The target was a VapC family toxin from Chromatiaceae, the toxin component of a type II toxin-antitoxin system. Its binding site combined hydrophobic and charged helical residues with neighboring loops.

Target sequence: MSLLDSSGWIEYFAEGPNAERFAPVVDDTSSLLVPTIVLHEVYRWADREGGESAASRSMATMQTGIVIDLDSDLAIASARAARNHRLPTADSIVYASAQSRGAIVWTQDEDFRDLPGVRYFPKVKVKRGA

The binder was a nanobody, numbered here sequentially along its chain, and it began as: DVQLVESGGGLVQAGGSLRVSCAASGRTSSVYAMGWFRQAPGKEREFVAAIQRRLFLTYYADSVKGRFTISRDSAKNTVYLQMNSLKPEDTAVYYCAAAENGGDRDIYDPDDYDYWGQGTQVTVSS

Every structure and outcome described here was computed, and none was measured.

At the start, the binder's CDR2 loop lay against target Y12, F13, E15, E20, W45, E49, R57 and S58, while CDR1 touched target E15 and CDR3 touched target R128. Each design was compared with the template, the best sequence up to that point. All replacements were in the binder.

The first design, R54F in CDR2, was predicted to diminish binding greatly. The arginine had hydrogen-bonded to target Y12, packed against Y12, F13 and E15, and formed salt bridges with E15 and E20. With phenylalanine, no reliable pose emerged. A rigid ring probably could not follow the arginine's path, and it offered no hydrogen-bond donor.

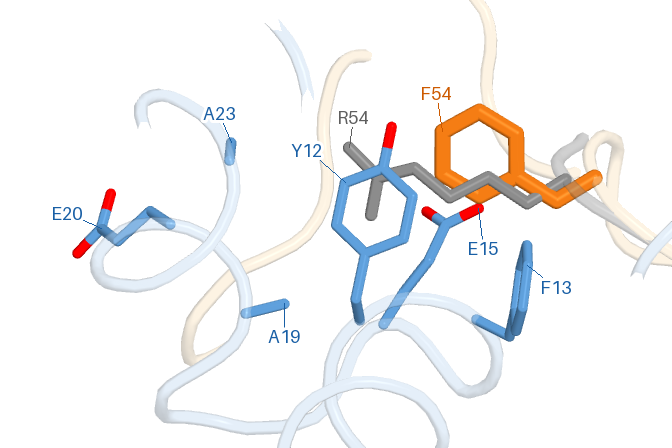
R54F near target Y12, F13, E15 and E20, with the old side chain gray, the new one orange and target residues blue. Here and below, any dashes link polar atoms that lie close in one sampled model; only those that persist from model to model count as bonds in the text.

Combining R53Y and R54H with D109S in CDR3 gave a large predicted loss. Both arginines had paired with target E15, whereas D109 had no lasting contact. The placement became uncertain, perhaps because histidine lacked arginine's reach, though no replacement was isolated.

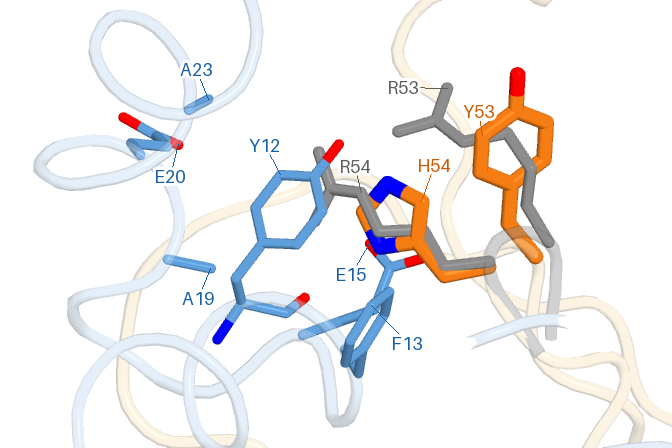
R53Y and R54H beside target Y12, F13, E15 and E20.

R54N, L55G and D104N together were predicted to be severely damaging. Binder L55 had nestled against target F13, W45, R57 and S58, while D104 only grazed the target's loops. Shortening one well-packed side chain and removing its neighbor plausibly explained why the complex could not be modelled with confidence.

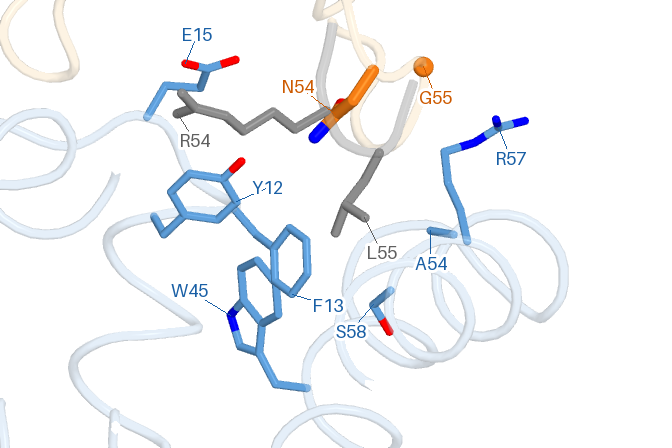
R54N and L55G, laid onto the earlier pose, near target Y12, F13, E15 and W45.

The design with Y32F, L57A and G103S was predicted to diminish binding sharply. In CDR1, Y32 had rested on target E15. Binder L57 had packed against target E49, and binder G103 had skimmed target E15, G16 and P17. No dependable pose remained, and these modest contacts did not reveal which replacement was responsible.

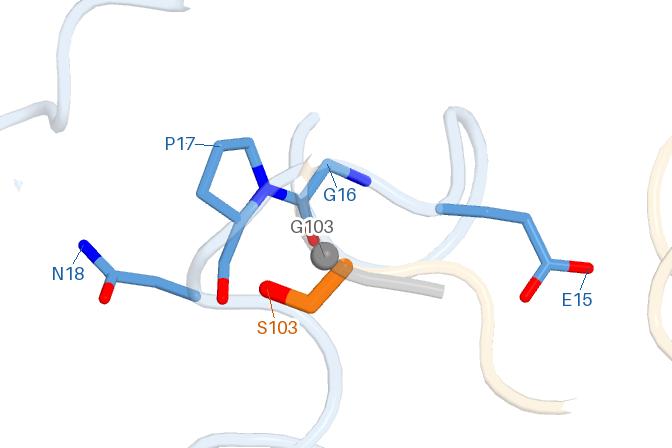
G103S, laid onto the earlier pose, beside target E15, G16 and P17.

Y32S alone was predicted to be tolerated, leaving the template unchanged. Serine scarcely reached target E15, but binder R53 and R54 gained backbone hydrogen bonds with that residue. The aromatic ring therefore appeared dispensable.

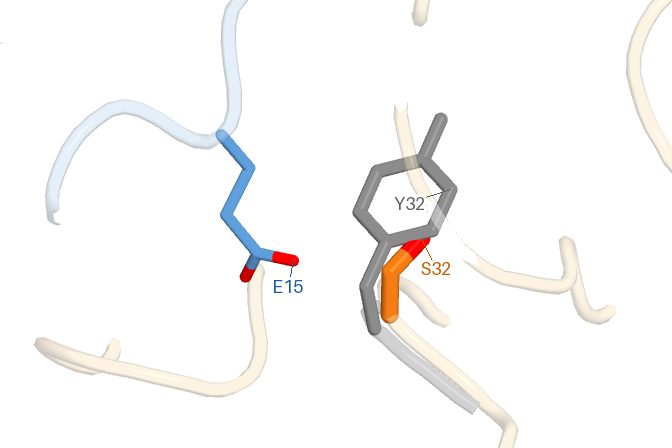
Y32S next to target E15.

R53Y, G103Y and D104F together made little difference to predicted binding. The pose shifted, and binder Y53 lost the arginine's salt bridge with target E15. In CDR3, Y103 now packed on target E20, F104 on target G16, P17 and E20, and D106 on target V126. The new packing may have offset the lost ion pair, but it brought no net benefit.

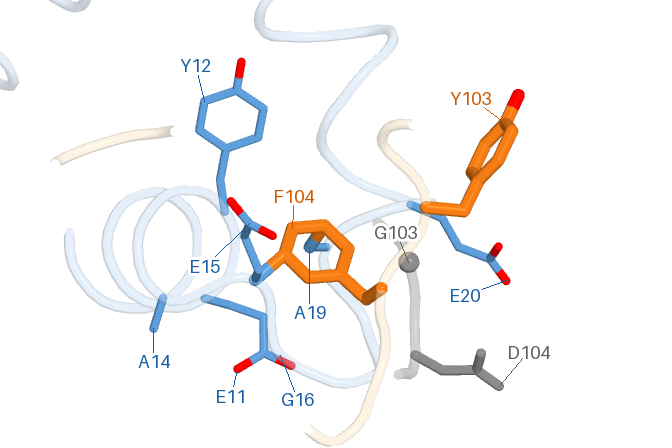
G103Y and D104F near target E15, G16 and E20, with the old binder laid onto the new pose.

R53K was predicted to be neutral. Although lysine kept the positive charge, the salt bridge with target E15 gave way to a backbone hydrogen bond, and binder R54 gained one with E15 too. The ion pair at position 53 thus seemed replaceable.

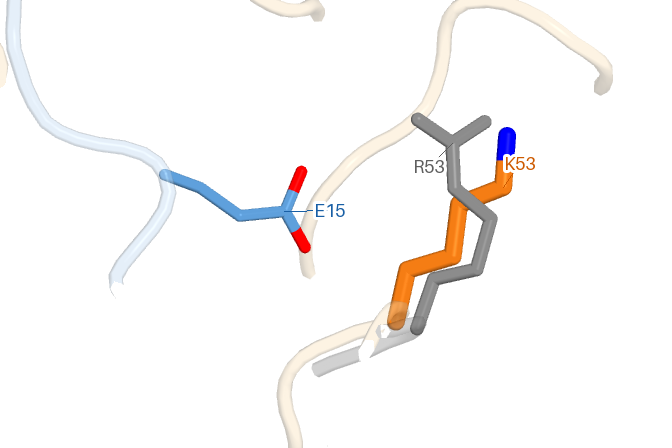
R53K next to target E15.

A large predicted loss followed R54I, L55Y and D112R, and the binder had no convincing placement. D112, in CDR3, had made no steady contact, so the CDR2 replacements were likelier causes. Isoleucine was short and branched compared with arginine, and tyrosine may have crowded the space beside target F13 and W45.

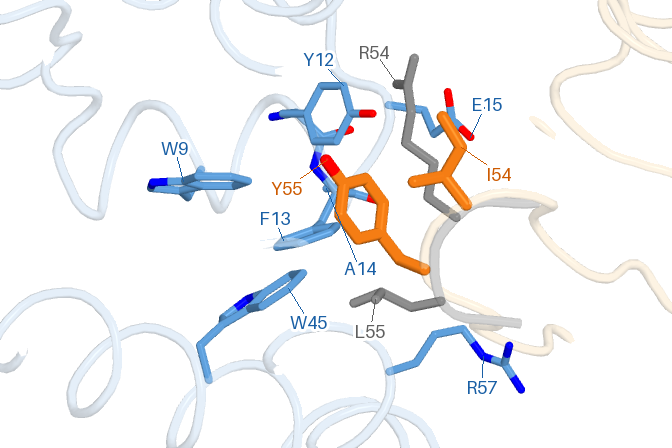
R54I and L55Y, laid onto the earlier pose, near target Y12, F13, E15 and W45.

The combination of R54K, F56W and G102A was predicted to be tolerated. Binder K54 kept the hydrogen bond to the target Y12 backbone and the packing on Y12 and E15, without the salt bridges. Binder W56 leaned on target R57 as phenylalanine had, and binder A102 only brushed target E15. Lysine's long, flexible chain apparently preserved enough of arginine's fit.

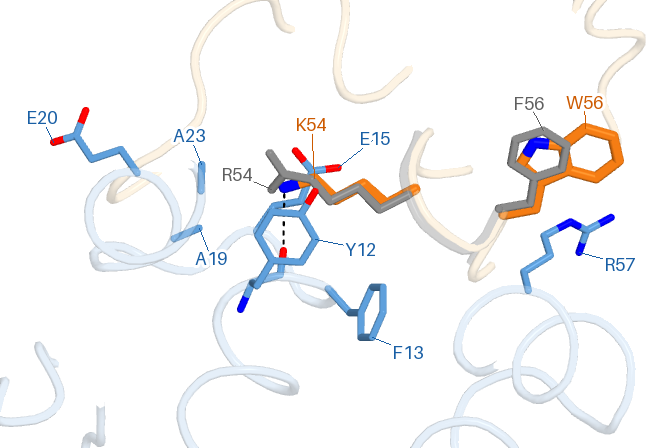
R54K and F56W with target Y12, F13, E15 and R57.

On its own, R54N was predicted to be highly damaging. The arginine's network around target Y12, E15 and E20 was replaced by no well-defined interface. Asparagine could donate hydrogen bonds but was much shorter, suggesting that polarity without reach was insufficient. This replacement could by itself have accounted for the earlier loss with L55G and D104N.

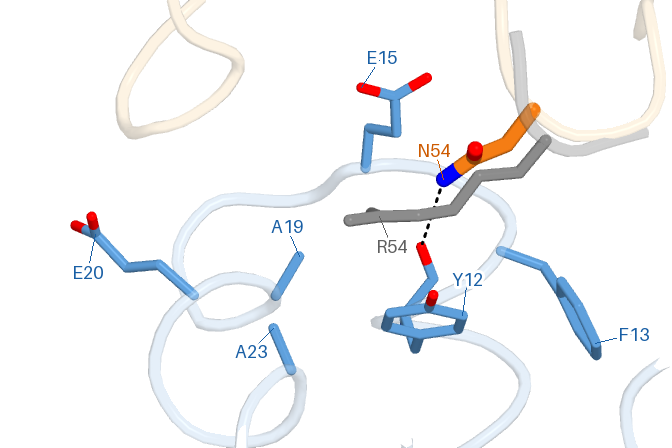
R54N near target Y12, F13, E15 and E20.

L55S, L57Y and D106S were together predicted to diminish binding markedly. The original binder residues had packed on the target's F13 and W45 patch, E49 and R128, respectively, and the new pose was unreliable. A small polar serine seemed a poor match for the aromatic patch, although the other replacements could have contributed.

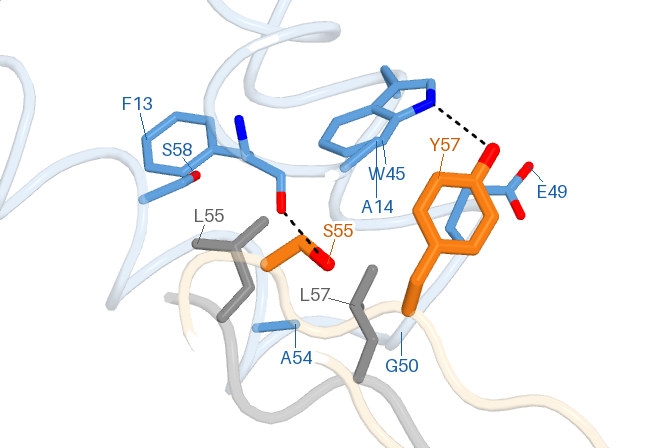
L55S and L57Y near target F13, W45, E49 and S58.

With R54M, L55I and D112R, predicted binding stayed about level. Binder M54 packed on target Y12, F13 and E15 and made a backbone hydrogen bond with E15. Binder I55 kept leucine's partners and added target A54, binder L57 reached target W45, and R112 made no steady contact. Since methionine is uncharged, a long, unbranched shape seemed to matter more than charge at position 54, at least in this combination.

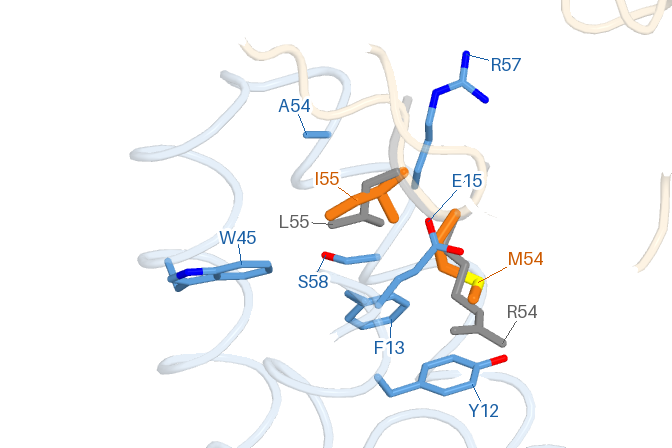
R54M and L55I among target Y12, F13, E15, W45 and A54.

The design carrying R54Y, L57Y and D109E showed a steep predicted loss. Rings replaced the side chains that had met target Y12 and E49, while D109 had stood clear of the interface. No trustworthy pose was found. The result echoed R54F, though L57Y had also appeared in an earlier predicted loss.

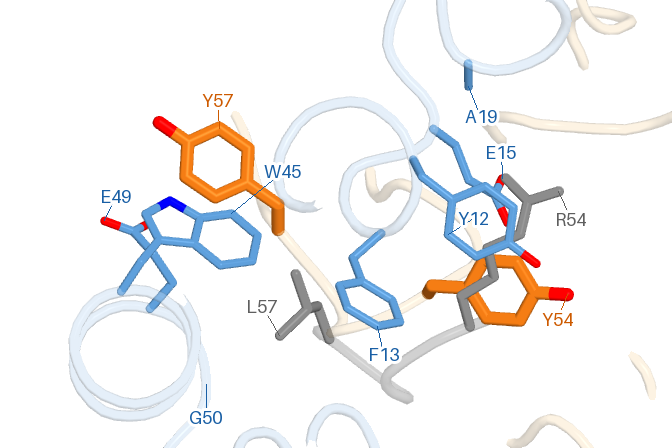
R54Y and L57Y near target Y12, F13, W45 and E49.

A99D, in CDR3, was predicted to boost binding, and this design became the template. Neither alanine nor aspartate made steady contact with the target. Elsewhere, binder Q52 gained packing on target E15, and binder R53 and R54 gained backbone hydrogen bonds with it, while R54 lost its salt bridge to E15. An indirect effect on loop shape was possible, but similar hydrogen bonds had appeared in neutral designs, so the contacts did not fully explain the gain.

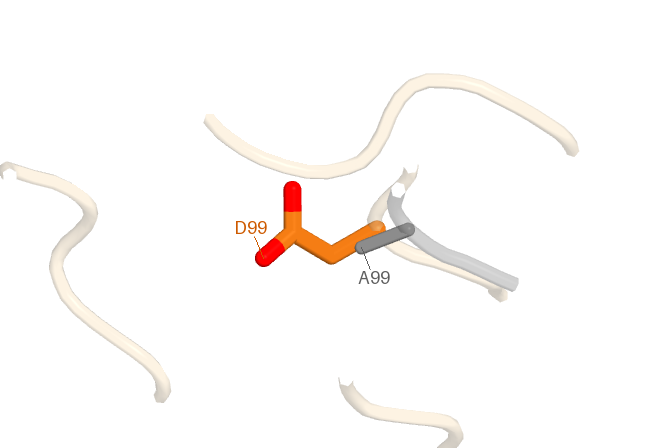
A99D, with no target residue close enough to be drawn.

Adding Q52N, F56Q and D104K to that template was predicted to be advantageous, and all three were kept. Binder N52 preserved the hydrogen bond to the target F13 backbone and the packing on E15, and binder Q56 still lay against target R57. Binder position 104 went from grazing target P17, V126 and K127 to grazing E15, G16 and P17. A positive charge there may have suited the nearby glutamate, but the contacts changed little and no single replacement could be credited.

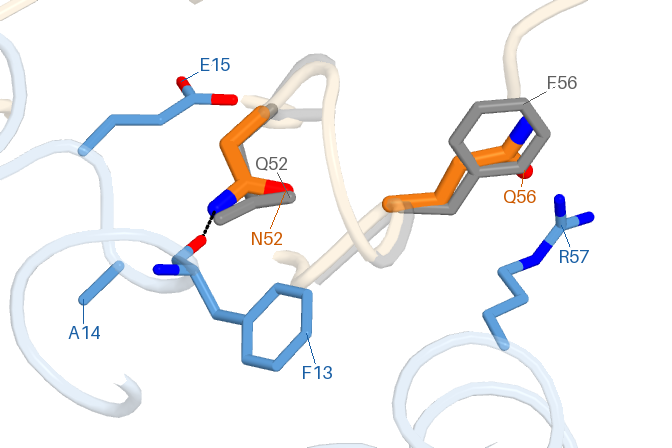
Q52N and F56Q beside target F13, E15 and R57.

This last design was the best overall. With Q52N, F56Q, A99D and D104K, it showed a large predicted gain over the start and a confidently modelled interface.

Final sequence: DVQLVESGGGLVQAGGSLRVSCAASGRTSSVYAMGWFRQAPGKEREFVAAINRRLQLTYYADSVKGRFTISRDSAKNTVYLQMNSLKPEDTAVYYCAADENGGKRDIYDPDDYDYWGQGTQVTVSS

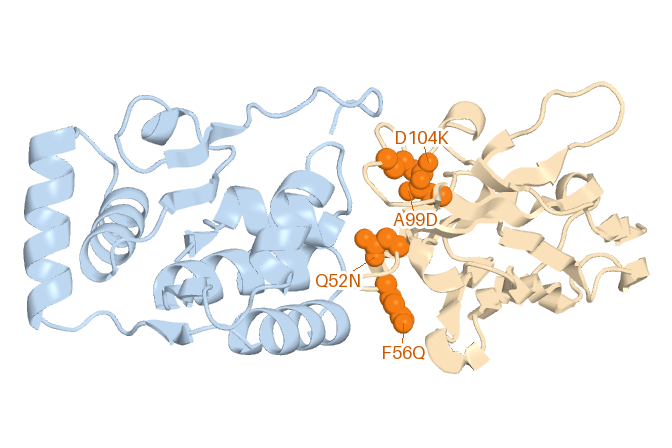
The final complex, with the target pale blue, the binder pale orange and side chains differing from the start shown as orange spheres.

Overall, the predictions favored an interface carried by CDR2. Binder position 54 called for a long, flexible, unbranched side chain against target Y12, F13 and E15. Arginine also reached target E20, and lysine and methionine were tolerated in combinations. Position 55 suited leucine or isoleucine against target F13, W45, R57 and S58. Leucine at binder 57 covered target W45 and E49, and asparagine or glutamine at binder 52 hydrogen-bonded to the target F13 backbone. Binder positions 32, 53 and 56 were more permissive, while CDR3 favored aspartate at 99 and accommodated lysine at 104.

The predictions argued most clearly against rings and short side chains at binder 54. Glycine, serine or tyrosine at 55, and alanine or tyrosine at binder 57, were also disfavored, with less certainty because each appeared only alongside other replacements.